A phenylalanine on the face of a helix, with aspartates nearby and a set of strands alongside, marks the site where this nanobody is modelled to sit. The target is a DUF2513 domain-containing protein from Nitrospira. Every structure and every change in binding described here is computed, not measured.

The target sequence is MTMSIAIDRAHIQRVLTALRERGTRCPLESIEGLCSDLTTDQIFLAVDYLTRKGQVCLTLDTDRNYWVQA

The starting nanobody is QVQLVESGGALVQPGGSLRLSCAASGFTSNDYIIRWYRQAPGKEREWVAAIFLIKDKTTYEDSVKGRFTISRDDARNTVYLQMNSLKPEDTAVYYCAAMRVPLPSEAEEGPYYEHWGQGTQVTVSS

The predicted pose of the binder on its target:
């Protein structure tokens, strides 16, 4: 079977666009409300990819919450 | 200094199972994302799975979802990749990598640093 790229580029672009339109950092979990047709796994995958590429800033606060800002 | 050592790669028959280990040293905090990658001969390295250590959130590439499972042992500072129902196309060198997620006050501009292990060979062949 295929050793294809695991990351759906359309999903990544949708997450990036939503974060750019928000303009402020948001809790990672709230992205589900911004991209309601994506699963939590798809959102986490997109955020992980965007973080590696330097297109979003992922931080972890002292209360153990993840924050994302494009 | 962060160091990662993969182990557990072997030759197995199709349909078999194997558990890979990624032993970490030089950090003990949950502020890392641990990722598994693989590289088949003549192909680009590809992402397989990840765990956000805070809240133990796991994600998987579609072709391995349901067959591969990440788990961890905090006491041994080790992350595992349980691979079931192995197929010839799973043949690759498997790497683990770690990336620290900074506090907001530590956030830096530019690429995040990712620490890599040296890899372990998995071969699925009859």
């Amino acid at each position: 079977m295929t050793m294809s790229i695991a990351i759906d580029r359309a999903h990544i672009q949708r997450v990036l666009t939503a974060l750019r339109e928000r303009g402020t950092r948001c809790p990672l979990e709230s992205i589900e409300g911004l991209c309601s047709d994506l699963t939590t796994d798809q959102i986490f995958l997109a955020v992980d990819y965007l973080t590696r590429k330097g297109q979003v800033c992922l931080t972890l606060d002292t209360d153990r919450n993840y924050w994302v800002q494009a | 200094q962060v160091q990662l050592v993969e182990s557990g790669g072997a030759l197995v028959q199709p349909g078999g199972s194997l558990r890979l280990s990624c032993a970490a040293s030089g950090f003990t905090s949950n502020d890392y994302i641990i990722r598994w990658y693989r590289q088949a001969p003549g192909k680009e390295r590809e992402w397989v799975a990840a765990i956000f250590l805070i809240k133990d959130k796991t994600t998987y590439e579609d072709s391995v979802k349901g067959r591969f499972t990440i788990s961890r042992d905090d006491a041994r500072n080790t992350v595992y990749l349980q691979m079931n129902s192995l197929k010839p196309e799973d043949t690759a060198v498997y790497y683990c990598a770690a990336m620290r997620v900074p506090l907001p006050s530590e956030a830096e501009e530019g690429p995040y640093y990712e620490h890599w292990g040296q890899g372990t060979q998995v071969t699925v062949s009859s």

That phenylalanine, target F44, meets the binder's CDR2 residues F52, K57 and T59. Binder R35 and K57 form salt bridges with target D48 and D41, respectively, while CDR3 follows the target strand from L58 to D61. Each mutant is made from and compared with the reference, the best design so far, which is initially the starting nanobody.

The first mutant combines F52I, I54K and L103Y, and its affinity is estimated to be close to that of the reference. In CDR2, I52 keeps target F44 and Y66 but loses L28, while K54 keeps the isoleucine's partners. In CDR3, Y103 reaches target L60 and T62 as well as D61. The binder shifts and its K57 salt bridge breaks, so gains and losses may cancel. None of these mutations is kept.

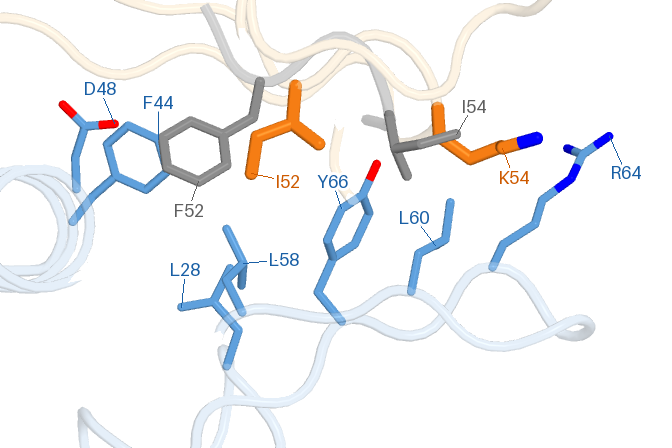
F52I and I54K are shown with old side chains in gray, new ones in orange, and target residues including F44, L60 and Y66 in blue. These views use one predicted model apiece and draw its polar contacts as dashes; some don't hold up in repeat predictions, and the text doesn't count them.

Carrying T59V, P102R and Y112L, the nanobody is predicted to be a stronger binder than the reference. Binder V59 touches target D41 in addition to F44. In CDR3, R102 preserves the proline's backbone hydrogen bond with target L60, and L112 stays against target T51 but loses the tyrosine's hydrogen bond to the L58 backbone. Replacing threonine's hydroxyl with a methyl may suit the target's aromatic ring, though this mutant cannot assign credit. All three mutations enter the reference.

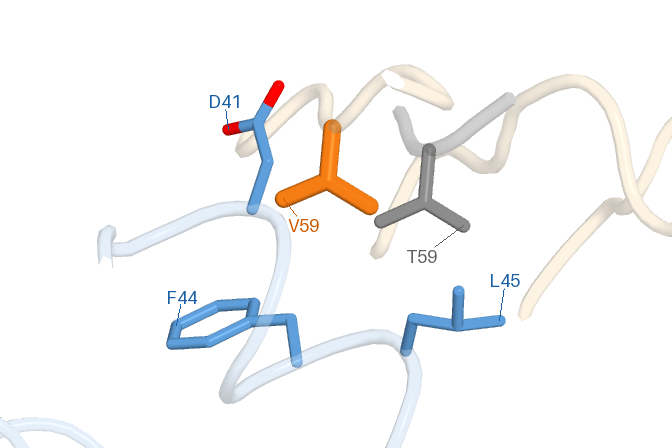
T59V is shown beside target D41, F44 and L45.

Relative to this new reference, P104D is expected to bind about the same. The CDR3 proline rests on target T59 and D61. The aspartate gains a salt bridge with target R25 and hydrogen bonds to T59 and the L60 backbone, but brings its negative charge near D61. Repulsion and the cost of shedding water may offset the new bonds, and the proline stays.

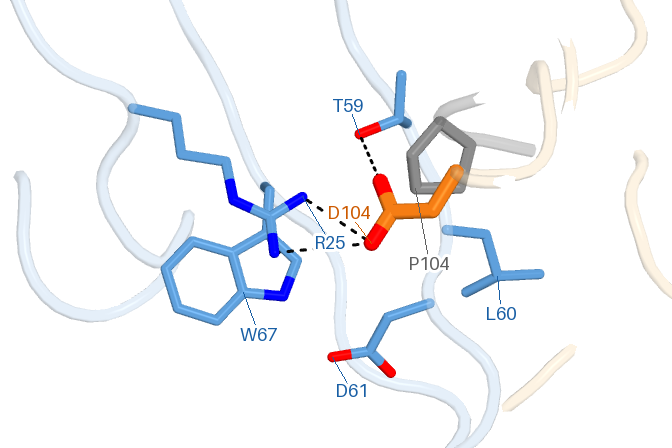
P104D is shown with target R25, T59, L60 and D61.

Under V59I, V101W and E114K, predicted affinity drops sharply. No reliable binding arrangement emerges, so only the old contacts offer clues. Binder V101, in CDR3, nestles among target L58, T59, L60 and Y66, where tryptophan may not fit. Binder E114 pairs with target R52, which a lysine would tend to repel. Either could matter, as could the larger residue at binder position 59, and all three are discarded.

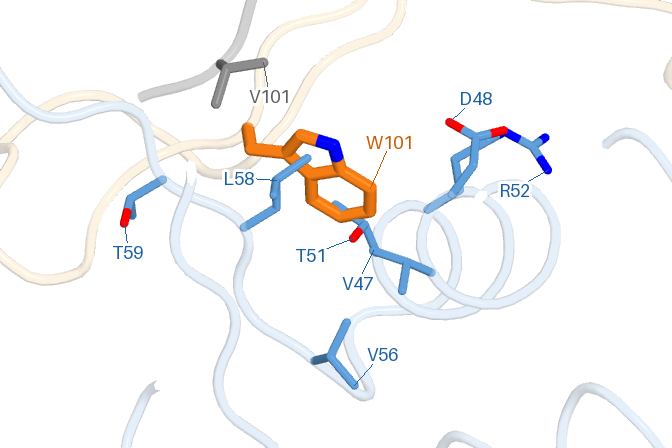
V101W is laid onto the reference pose near target V47, T51 and L58.

For V59T alone, the interface is predicted to bind worse. The restored threonine still meets target F44 but no longer touches D41. This reversion isolates one of the mutations adopted together and shows that the valine contributes, plausibly because a fully nonpolar side chain packs better against this helix. Binder V59 stays.

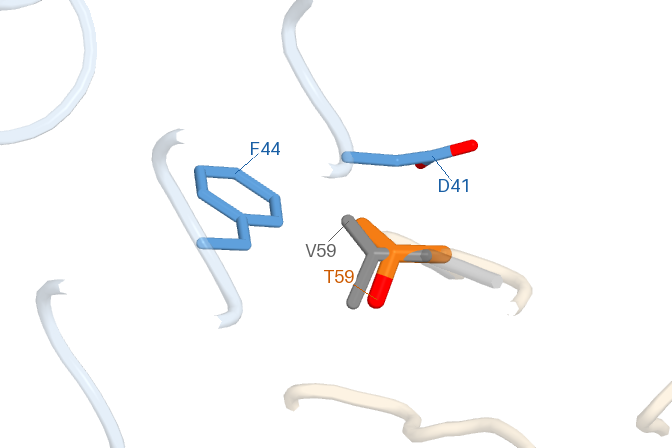
V59T is shown next to target D41 and F44.

With I34V, I54V and V59T together, affinity is estimated to be lower than that of the reference. Position 34, in CDR1, has no lasting target contact in either form, and binder V54 keeps target L60, R64 and Y66. Binder T59 hydrogen bonds to the backbone of target D41, while binder F52 loses target F44. Since V59T is unfavorable alone, the result says little about its companions. The reference is unchanged.

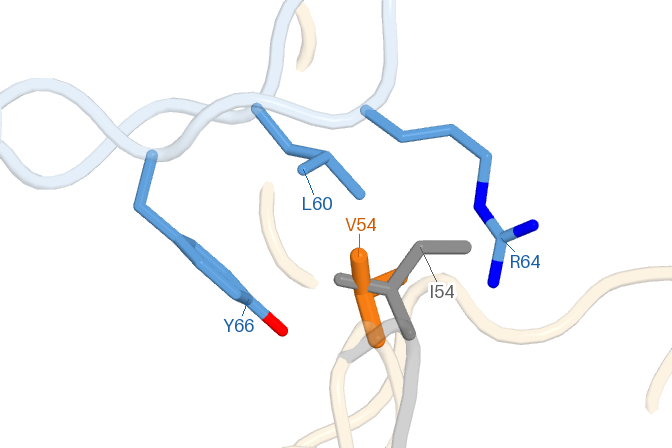
I54V, from the triple mutant, is shown with target L60, R64 and Y66.

Carrying R102I, the nanobody is predicted to be a weaker binder. The backbone hydrogen bond to target L60 disappears, the isoleucine only grazes the strand, and binder P104 loses target D61. A side chain can influence a bond it does not itself make: isoleucine branches close to the backbone and may alter the loop's shape. R102 is retained.

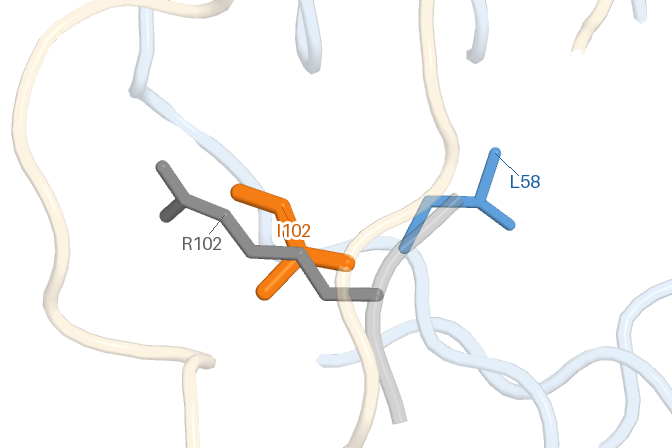
R102I is shown near target L58.

Relative to the reference, L103Y is expected to bind about equally well. Here the leucine only brushes the target, whereas tyrosine lies against target L60 and D61. Meanwhile its neighbour, binder P104, loses contact with D61, so the loop may simply trade one contact for another. The leucine stays.

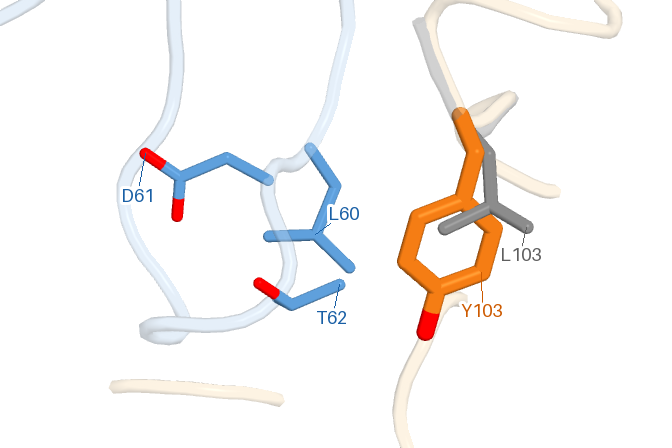
L103Y is shown alongside target L60, D61 and T62.

Under V101Y, computed affinity falls steeply, and the mutant cannot be placed on the target with confidence. This time a single mutation is responsible. The space valine fills among target L58, T59, L60 and Y66 appears too small for an aromatic ring, which would also fit the earlier mutant containing V101W. The valine remains.

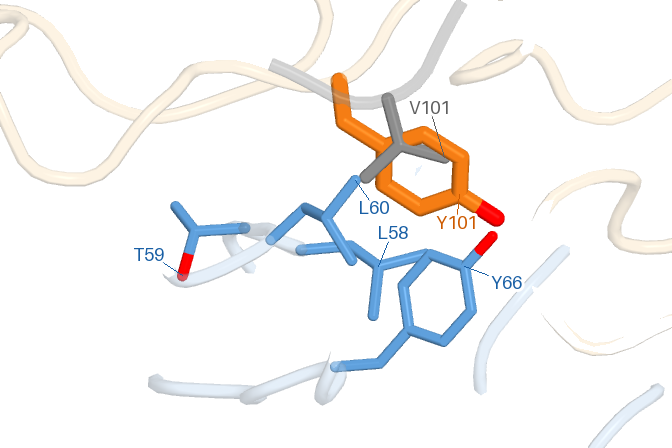
V101Y is shown with target L58, T59, L60 and Y66.

For I54V alone, the interface is predicted to bind better. Valine touches the same target residues as isoleucine, L60, R64 and Y66, so local contacts do not explain the gain. Elsewhere, binder K57 recovers its salt bridge with target D41, binder V59 meets target L45, and binder M99 meets target T51, although the E114 salt bridge to target R52 is lost. The smaller side chain may let CDR2 settle differently, a benefit apparently masked in the earlier triple mutant. I54V joins the reference.

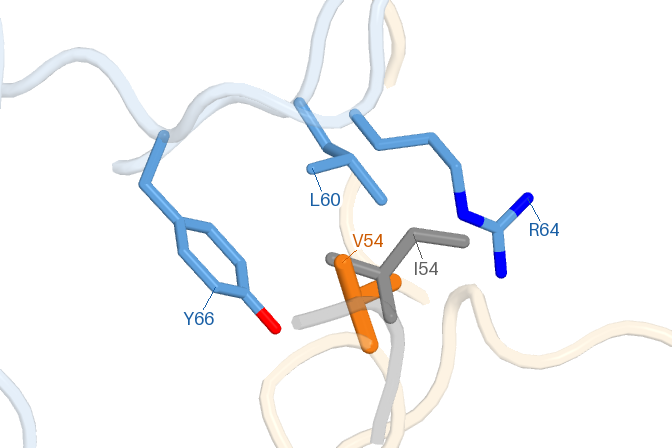
The single mutation I54V is shown against target L60, R64 and Y66.

The P104F mutant's affinity is estimated to be lower than that of the updated reference. Phenylalanine keeps the proline's partners and adds target R25, L60 and W67. Yet in CDR2, K55 loses a hydrogen bond to the backbone of target R64, K57 loses its salt bridge, and V59 leaves target L45. Accommodating the ring may disturb the other side of the interface, and the mutation is dropped.

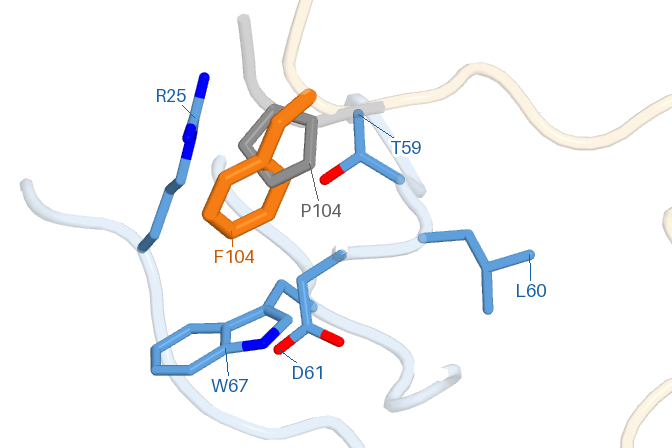
P104F is shown among target R25, T59, L60, D61 and W67.

Carrying I33V, the nanobody is expected to bind more weakly. I33, in CDR1, lightly touches target D48 and L58, and the shorter valine makes no persistent contact. The K57, V59 and M99 contacts that the binder gained with I54V also disappear. This suggests that I33 supports the binding surface from behind, and it stays.

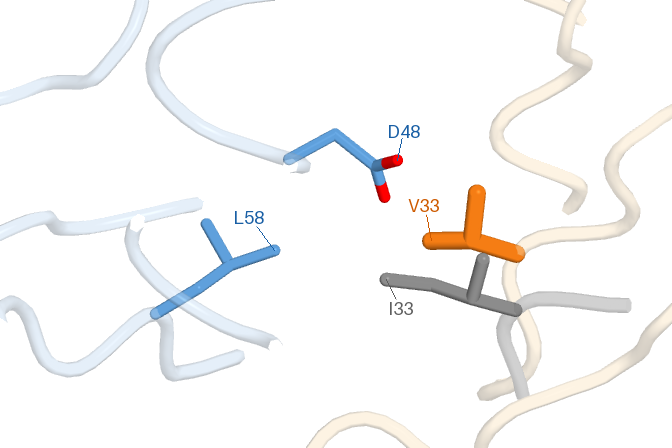
I33V is shown near target D48 and L58.

Relative to the reference, I33L is predicted to bind far worse. Leucine grazes the same target residues, but binder R35 no longer rests on target R52, and both the K57 salt bridge and the V59 contact with target L45 are lost again. These changes hardly explain so large a drop. With both valine and leucine unfavorable, isoleucine's exact shape seems to matter, and it is kept.

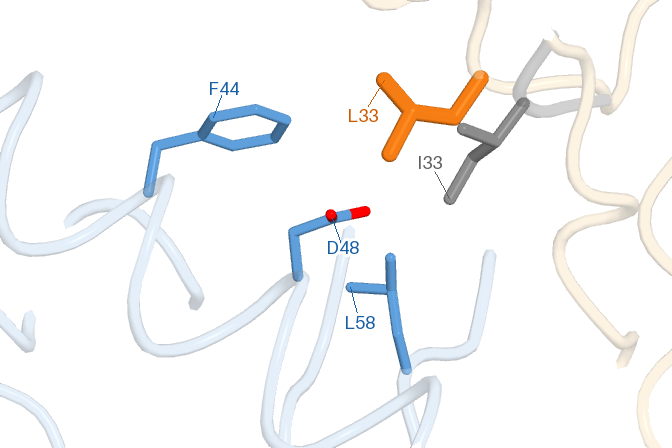
I33L is shown with target F44, D48 and L58.

Under F52W, predicted affinity goes up. In the reference, binder F52 touches target F44, D48 and Y66. Tryptophan keeps these, extends to target V47 and L58, and hydrogen bonds to D48. Its larger ring and NH donor appear well matched to a hydrophobic hollow with an acidic rim. F52W becomes part of the reference.

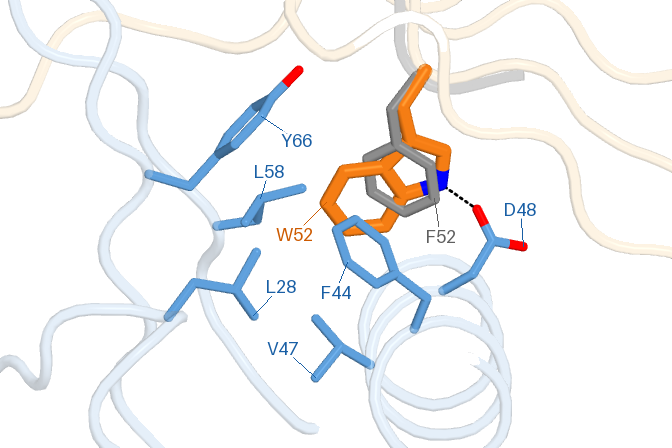
F52W is shown amid target F44, V47, D48, L58 and Y66.

For the mutant with I33R, W52D and R102H, the interface is predicted to bind far worse, and no dependable complex emerges. W52D removes the large ring and would put a negative charge near target D48, while I33R places a long, charged side chain at a sensitive position. Both are plausible causes, but neither can be separated from R102H. None is carried forward.

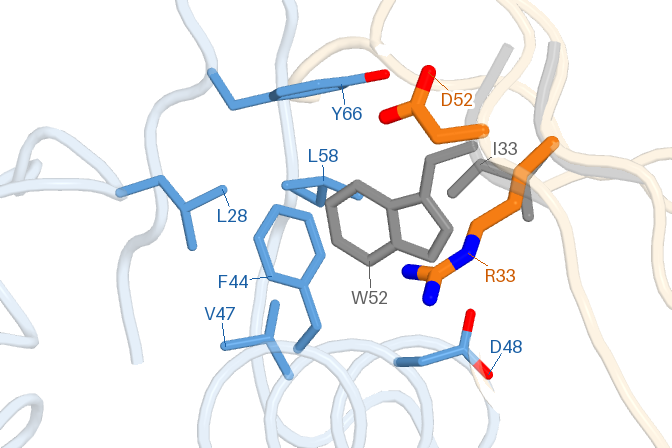
W52D and I33R are laid onto the reference pose near target F44, D48, L58 and Y66.

The R102P reversion has an estimated affinity close to that of the reference. Proline makes the same backbone hydrogen bond with target L60, and binder W52 picks up target L28. Arginine's charge therefore seems dispensable: arginine and proline both preserve the bond that isoleucine loses. With no clear gain, R102 stays.

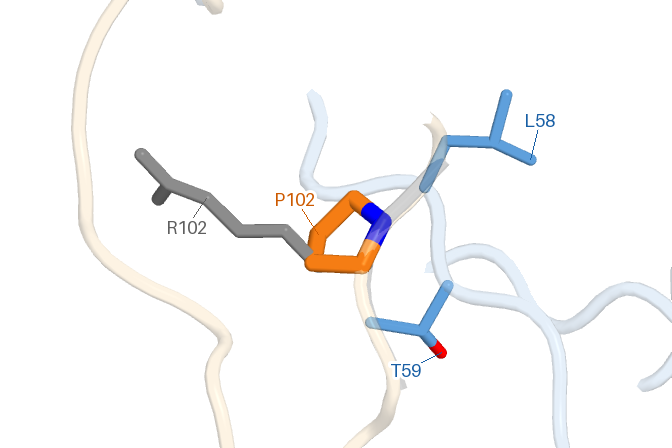
R102P is shown beside target L58 and T59.

Carrying P104A, the nanobody is predicted to be a weaker binder. Alanine gains a backbone hydrogen bond with target L60 but gives up the proline's packing on T59 and D61, and binder L103 moves from target D61 to L60. Proline's fit and rigidity may be worth more than this bond, which aspartate and phenylalanine also form without improving the design. P104 is retained.

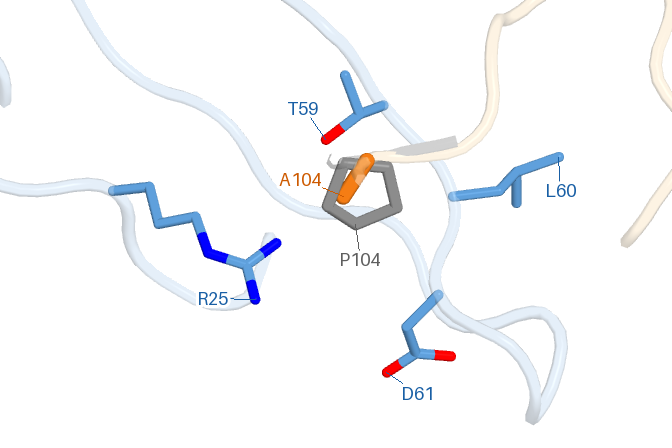
P104A is shown with target R25, T59, L60 and D61.

Relative to the reference, the combination of W52I, V59K and L103E is expected to bind far worse. Binder I52 keeps target F44 and Y66 but loses V47, L58 and D48, including the hydrogen bond. Binder K59 meets target F44 instead of L45, and binder E103 leaves target D61, perhaps through charge repulsion. The whole nanobody shifts, the blame cannot be divided, and the mutant is set aside.

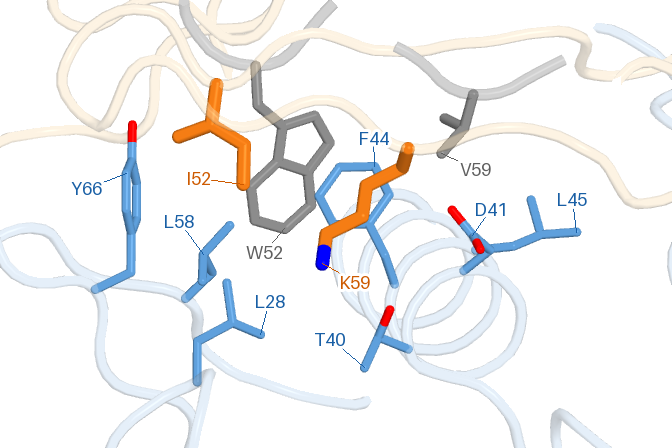
W52I and V59K are shown with target residues including D41, F44, L45 and Y66.

The best design overall carries F52W, I54V, T59V, P102R and Y112L. Its interface is modelled with confidence, and it is predicted to bind far better than the starting nanobody.

Its sequence is QVQLVESGGALVQPGGSLRLSCAASGFTSNDYIIRWYRQAPGKEREWVAAIWLVKDKTVYEDSVKGRFTISRDDARNTVYLQMNSLKPEDTAVYYCAAMRVRLPSEAEEGPLYEHWGQGTQVTVSS

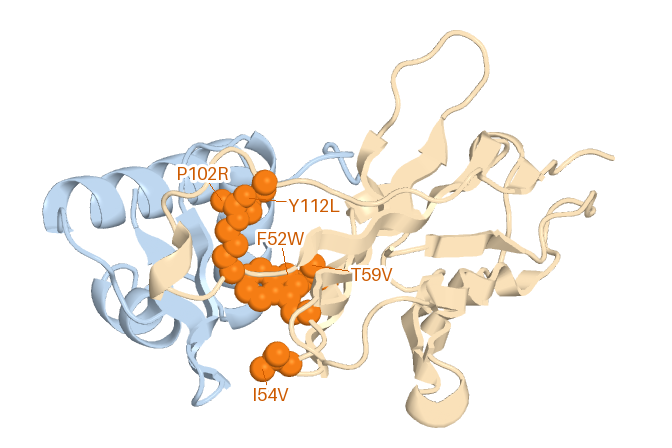
The final complex is shown with the target in pale blue, the binder in pale orange, and side chains that differ from the start as orange spheres.

Against this target, the predictions favor a closely fitted hydrophobic centre with charged partners around it. In CDR2, they favor tryptophan at 52 to span target F44, V47, L58 and Y66 while bonding to D48, with valine preferred to isoleucine at 54 and to threonine at 59. Binder R35 and K57 pair with target D48 and D41, and framework W47 covers target L45, although no mutant tests these positions. Along the target strand, the predictions favor a compact valine at binder position 101, a residue at 102 that preserves the backbone bond to target L60, and proline at 104, where aspartate does about as well. Position 103 accepts leucine or tyrosine.

They argue against an aromatic ring at binder position 101, isoleucine at 102, phenylalanine or alanine at 104, and even conservative replacement of I33. Extra contacts at the edge of the site are best avoided when they come at the expense of CDR2's fit against the helix bearing target F44.